The flagellar protein FliT offers a binder a long helical surface on which leucines, methionines and tryptophans lie among acidic and basic side chains. The chemical problem is to cover the nonpolar patches while leaving the neighboring charges either paired or in contact with water.

The target sequence is: MNSSLISYYEAIEKASADMLDAARAGNWDHVIKLEGACVLLISQLKNAARGAALSSDEHQLKSRIMKRVLVNDAEIRHLAEPWLDDLDQILAGRNKTLH

The first lead is a two-helix minibinder of 64 residues: PTEQEEIEALVAGLRKSVARSERMLAELEAMGSDSARPQDHKKVLNYYISSGKDLIELFEILQE

Backbone model:
Amino acid sequence: MNSSLISYYEAIEKASADMLDAARAGNWDHVIKLEGACVLLISQLKNAARGAALSSDEHQLKSRIMKRVLVNDAEIRHLAEPWLDDLDQILAGRNKTLH
Amino acid sequence: PTEQEEIEALVAGLRKSVARSERMLAELEAMGSDSARPQDHKKVLNYYISSGKDLIELFEILQE
Repeated sequence: MNSSLISYYEAIEKASADMLDAARAGNWDHVIKLEGACVLLISQLKNAARGAALSSDEHQLKSRIMKRVLVNDAEIRHLAEPWLDDLDQILAGRNKTLH
Repeated sequence: PTEQEEIEALVAGLRKSVARSERMLAELEAMGSDSARPQDHKKVLNYYISSGKDLIELFEILQE
């Protein structure tokens, strides 16, 4: 069993959940710090994944974790949409009369 | 839909979000703005892009 790979996936999953909690609390500085930890974990996972083979059950586990991380990320991005919408309006060069 | 199809749909949305953020950052940088508000938007955009690319990379690792 290749438990070190699964441990990296689980750590990424935890960091992802913590990021969502921080985003919901409005603590975006904490979101940014946690993402830095995720970058490191993903880099370590890349190194550990070389030549590794996972069982069918382990593939299902990492797939479940990947989906959860992506869902968390989508929710975090949704919470940030008002900032992006504001930026879109600025970049569109809003005139005083635009709606 | 299967779990893999759901993951692929989420990744497709993520790729679109990254592309939007890259376009917005490039437009903001082309404006040459120095105000504090554009700096905050640049920070969020850079974060969005970096985070999104890291997740896409993780997805590509998981395809094995």

Every structure and every effect on binding described here comes from computation, not experiment.

The first design combines G52→W and L62→K in the binder's second helix. G52 only grazes target R77, while L62 rests against target Y9, K62 and M66. Carrying both, the binder is predicted to be weaker than the starting lead, which is kept. W52 meets target R77 and hydrogen-bonds to D73, but the new lysine finds no lasting partner. Lost packing at position 62 may be responsible, although the bulky tryptophan could also contribute.

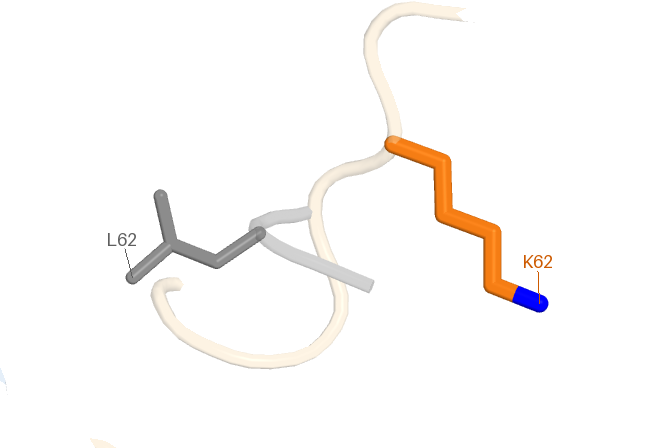
L62→K, with the old binder overlaid on the new pose, the old side chain gray and the new orange; target residues, blue in other close-ups, are too distant to appear. Throughout, dashed lines are the polar contacts of just the one model drawn; the text goes by what most predictions agree on, which may be fewer bonds.

V44→L and Y48→L alter a valine touching target W83 and a tyrosine lying against target R77, A80 and L84. If both are applied, binding is expected to rise, and this design becomes the current lead. L44 reaches target W28 as well as W83. L48 gives up target A80 but retains L84 and R77, including a backbone hydrogen bond to the latter. The leucines plausibly fit this largely nonpolar patch better, though neither is tested alone.

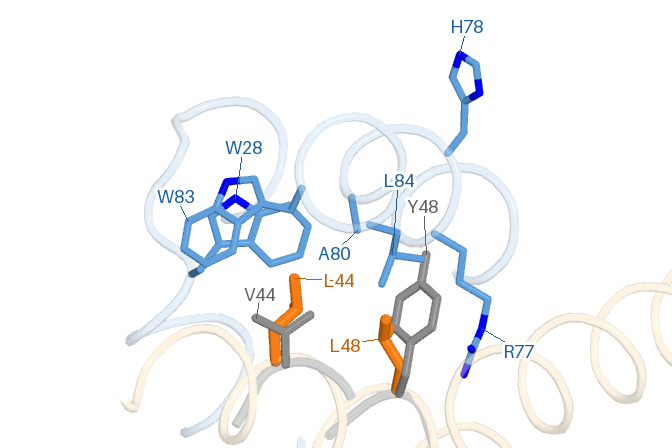
V44→L and Y48→L among target W28, R77, A80, W83 and L84.

L62→S changes the leucine beside target Y9, K62 and M66. Carrying it, the binder binds better in the model than the current lead, and the serine is carried forward. S62 keeps all three neighbors and adds a backbone hydrogen bond to target K62. A small polar residue may let this end of the helix settle more comfortably.

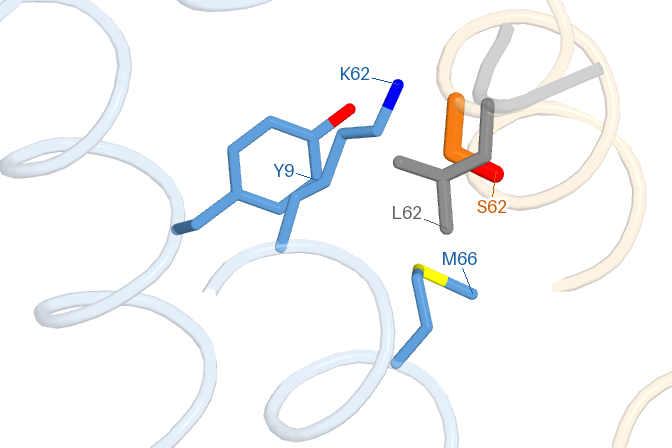
L62→S beside target Y9, K62 and M66.

In the first helix, E6→D and I7→Y replace a glutamate paired with target K67 and an isoleucine touching target S63, K67 and L70. The result is predicted to be a weaker binder than the current lead and is set aside. D6 preserves the salt bridge, while Y7 hydrogen-bonds to the backbone of target S63 but leaves L70. Binder E3 also loses its contacts, suggesting that the ring, the shorter acid or both displace the helix tip.

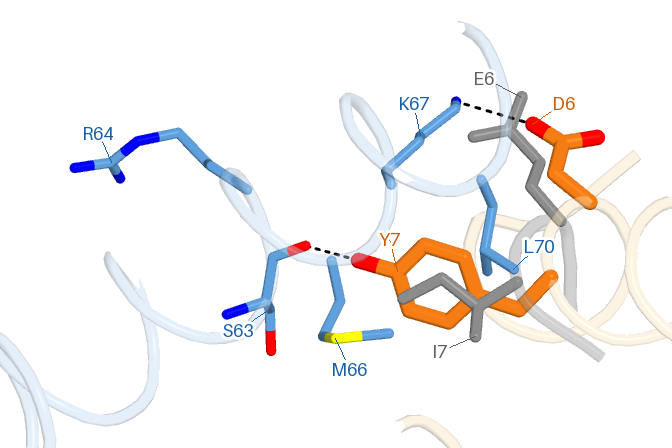
E6→D and I7→Y near target S63, K67 and L70.

E57→F and I61→L both concern target K46, which pairs with E57 and touches I61. With these substitutions, computed binding stays flat, and the lead stands. F57 lies against target I42 and K46, and L61 against target L45 and K46. Added nonpolar contact may just repay the lost salt bridge.

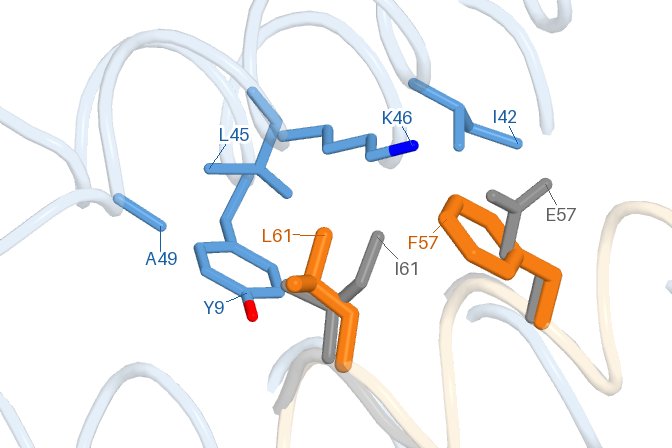
E57→F and I61→L with target I42, L45 and K46.

I7→K and L14→I change the isoleucine against target S63, K67 and L70 and a leucine against target R77. This design is modelled to bind like the current lead and is not adopted. K7 hydrogen-bonds to target S63 and runs along M66, K67 and L70, while I14 shifts to target D73. Lysine's methylene groups can apparently stand in for a hydrophobic side chain.

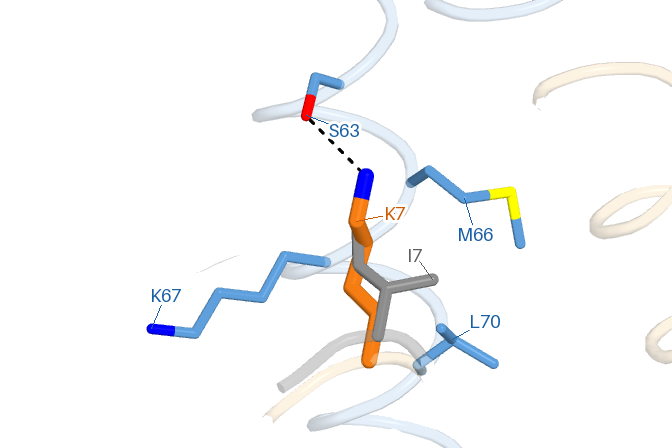
I7→K with target S63, M66, K67 and L70.

H41→F replaces a histidine resting on target W83 and L87. Carrying it, the binder is predicted to be no different in strength, so the lead retains histidine. F41 additionally reaches target I90, while binder I7 slips from target L70; the gain may be too small to count, or offset by the loss.

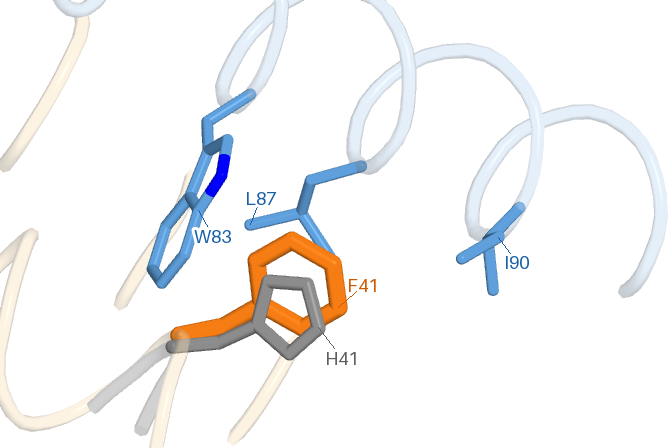
H41→F beside target W83, L87 and I90.

L45→M and L48→Y exchange binder leucines, the first touching target L87 and the second target R77 and L84. If both are applied, binding is expected to fall, so the leucines stay. M45 moves to target L84, and Y48 regains target A80. Both comparisons at position 48 are consistent with a preference for leucine, but each involves a second substitution.

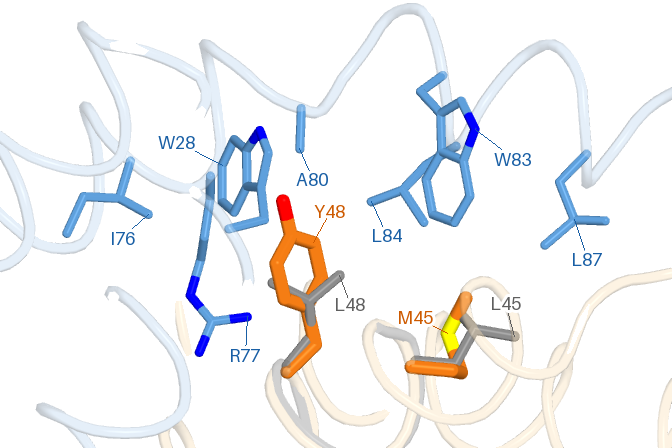
L45→M and L48→Y among target R77, A80, L84 and L87.

M24→R and D54→M replace a methionine against target L84, L87 and D88 and an aspartate near the like charge of target E35. Carrying them, the binder is computed to bind like the current lead, which remains. R24 pairs with target D88, and M54 spreads over target E35, C38, V39 and I42. Binder R20, however, loses its bridges to target D85 and D88, so competition between the arginines may cancel any gain.

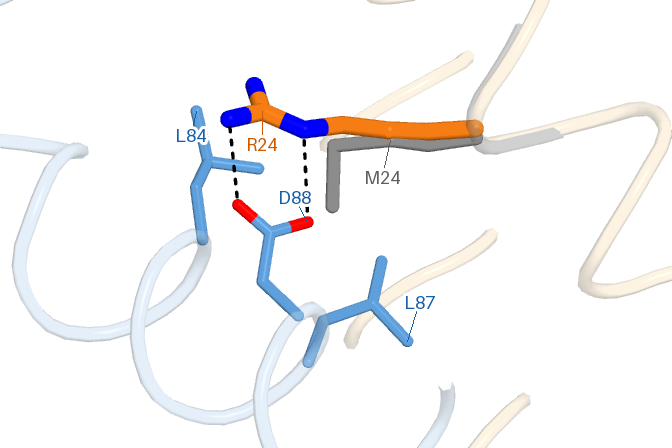
M24→R with target L84, L87 and D88.

E3→I removes a glutamate that hydrogen-bonds to target S63 and leans on R64. Predicted affinity is essentially that of the current lead, and E3 stays. I3 touches target S63, R64 and K67, seemingly an even trade of a hydrogen bond for packing.

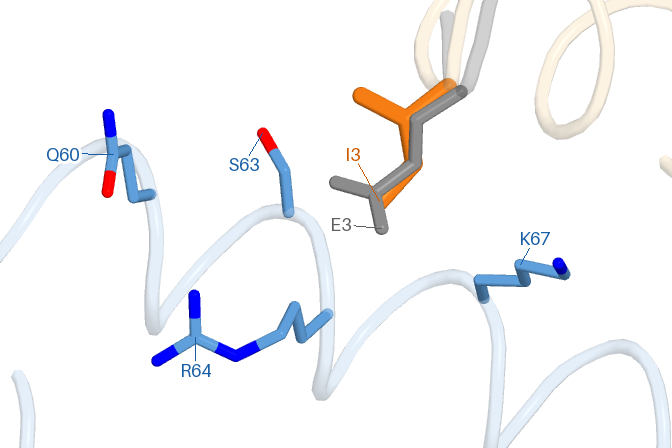
E3→I near target Q60, S63, R64 and K67.

M31→R and Y47→F alter a methionine touching target R94 and a tyrosine seated among target M19, V31, I32 and E35. With both applied, modelled binding holds level, and neither is kept. R31 meets target I90 and L91, hydrogen-bonding to the former's backbone. F47 retains the tyrosine's neighbors and adds target I76, suggesting that the ring matters more than its hydroxyl.

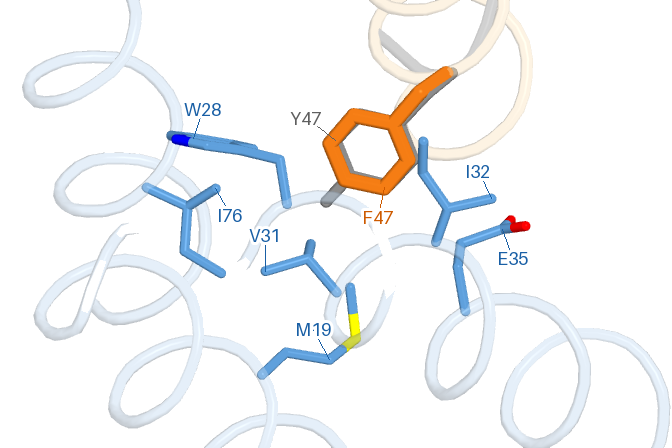
Y47→F among target M19, V31, I32, E35 and I76.

P38→S and H41→F change a proline with no persistent target contact and the histidine on target W83 and L87. Carrying the pair, the binder is predicted to bind better than the current lead and replaces it. F41 again reaches target I90, binder L28 gains target L87, and S38 remains without a steady partner. Since H41→F alone makes no clear difference, the serine seems to matter, by itself or with the phenylalanine. Its contacts offer no explanation, but removing proline may relax the nearby backbone.

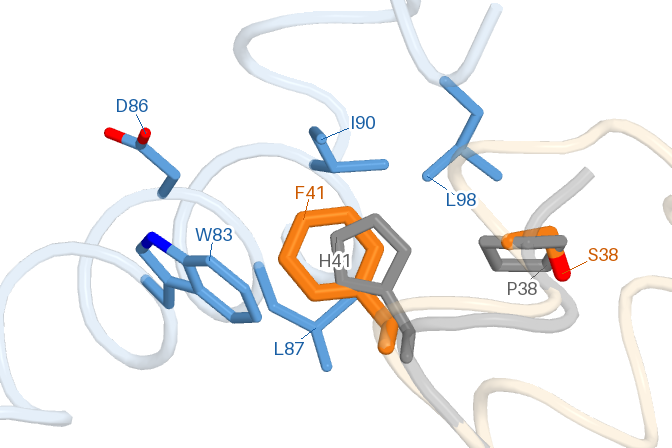
P38→S and H41→F with target W83, D86, L87 and I90.

I7→M and Y47→F revisit the isoleucine on target S63, K67 and L70 and the tyrosine among target M19, V31, I32, E35 and now I76. The design is expected to be about as strong as the current lead and is not retained. M7 trades target S63 for M66, and F47 keeps the same neighbors, so similar packing probably accounts for the tie.

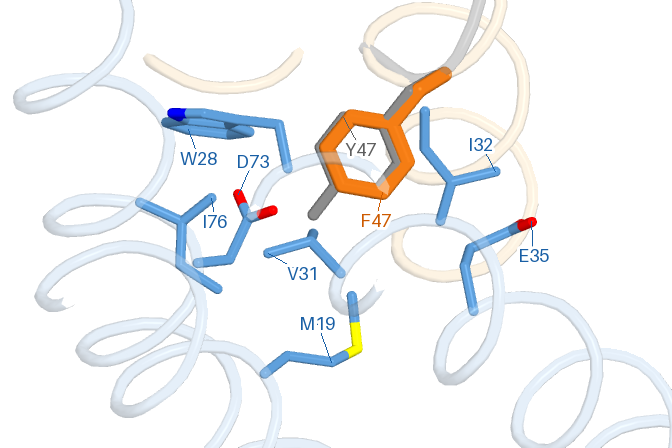
Y47→F surrounded by target M19, V31, I32, E35 and I76.

K43→H replaces a lysine that pairs with target D29 and touches I32. If it is applied, computed binding stays flat, and the lead is unchanged. H43 holds neither contact, which suggests that this salt bridge adds little, as is common where water competes.

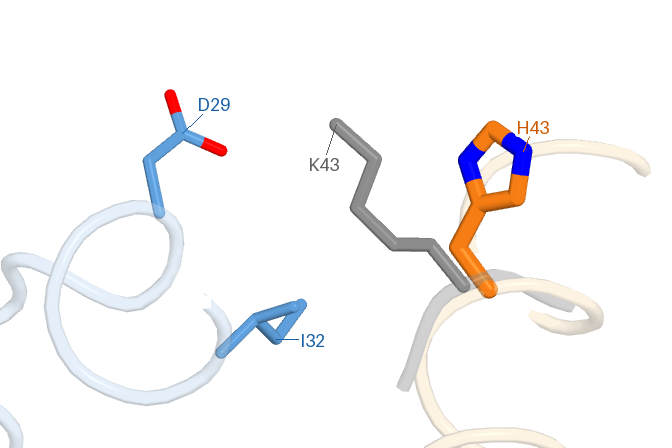
K43→H near target D29 and I32.

R20→N removes an arginine that bridges target E81, D85 and D88 and lies against L84. Carrying it, the binder is predicted to bind like the current lead, which keeps R20. N20 has no stable partner, but binder R23 takes up target D88 and may compensate.

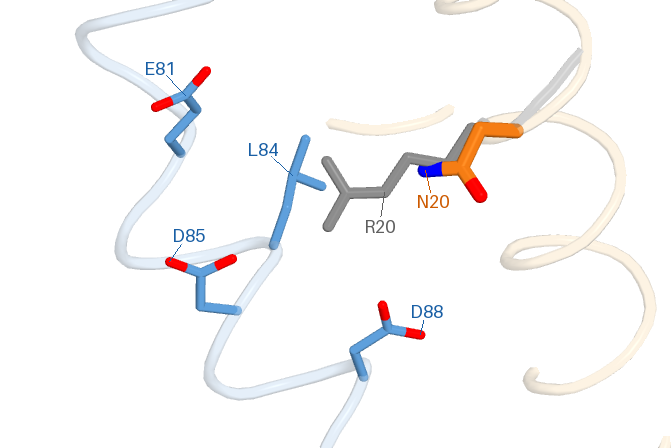
R20→N with target E81, L84, D85 and D88.

M24→L shortens a side chain spanning target L84, L87, D88 and L91. The binder is predicted to be no different in strength from the current lead, so methionine remains. L24 holds only target L84 and D88, implying that the longer reach is dispensable.

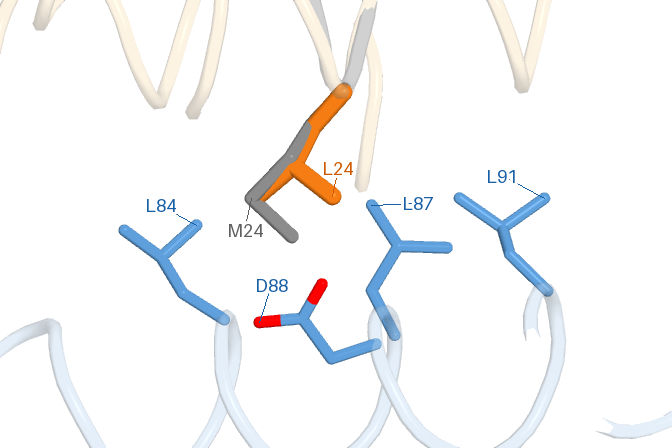
M24→L with target L84, L87, D88 and L91.

The best design overall carries P38→S, H41→F, V44→L, Y48→L and L62→S. Its interface is modelled with confidence, and it is predicted to bind far better than the start.

Its sequence is: PTEQEEIEALVAGLRKSVARSERMLAELEAMGSDSARSQDFKKLLNYLISSGKDLIELFEISQE

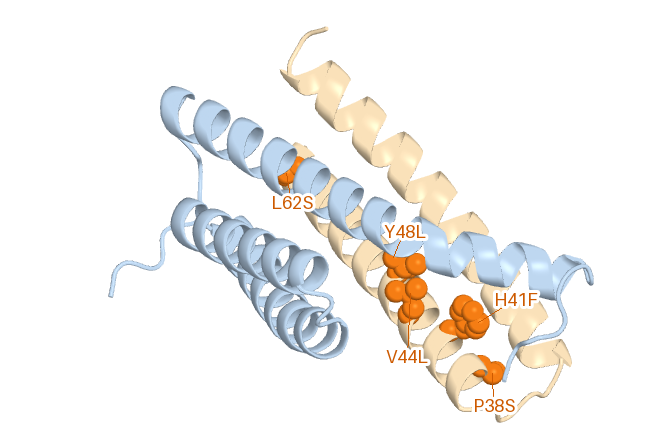
The final complex, with the target pale blue, the binder pale orange and side chains that differ from the start as orange spheres.

Against FliT, the predictions favor a nonpolar face on the binder's second helix. F41, L44 and L48 cover the region of target W28, W83, L84, L87 and I90, with serine accompanying them at position 38. Tyrosine or phenylalanine at 47 lies against target V31 and I32, L58 meets target M66, and serine is preferred to leucine at 62. On the first helix, aliphatic side chains at 7, 10 and 11 cover target L70, and methionine or leucine at 24 meets target L84.

The salt bridges of binder R20 and K43 appear individually replaceable, and extra contacts do not reliably improve predicted affinity. The combinations to avoid are W52 with K62, D6 with Y7, and M45 with Y48. Each puts a large aromatic ring where a smaller binder residue serves, although the ring's share of the penalty remains uncertain.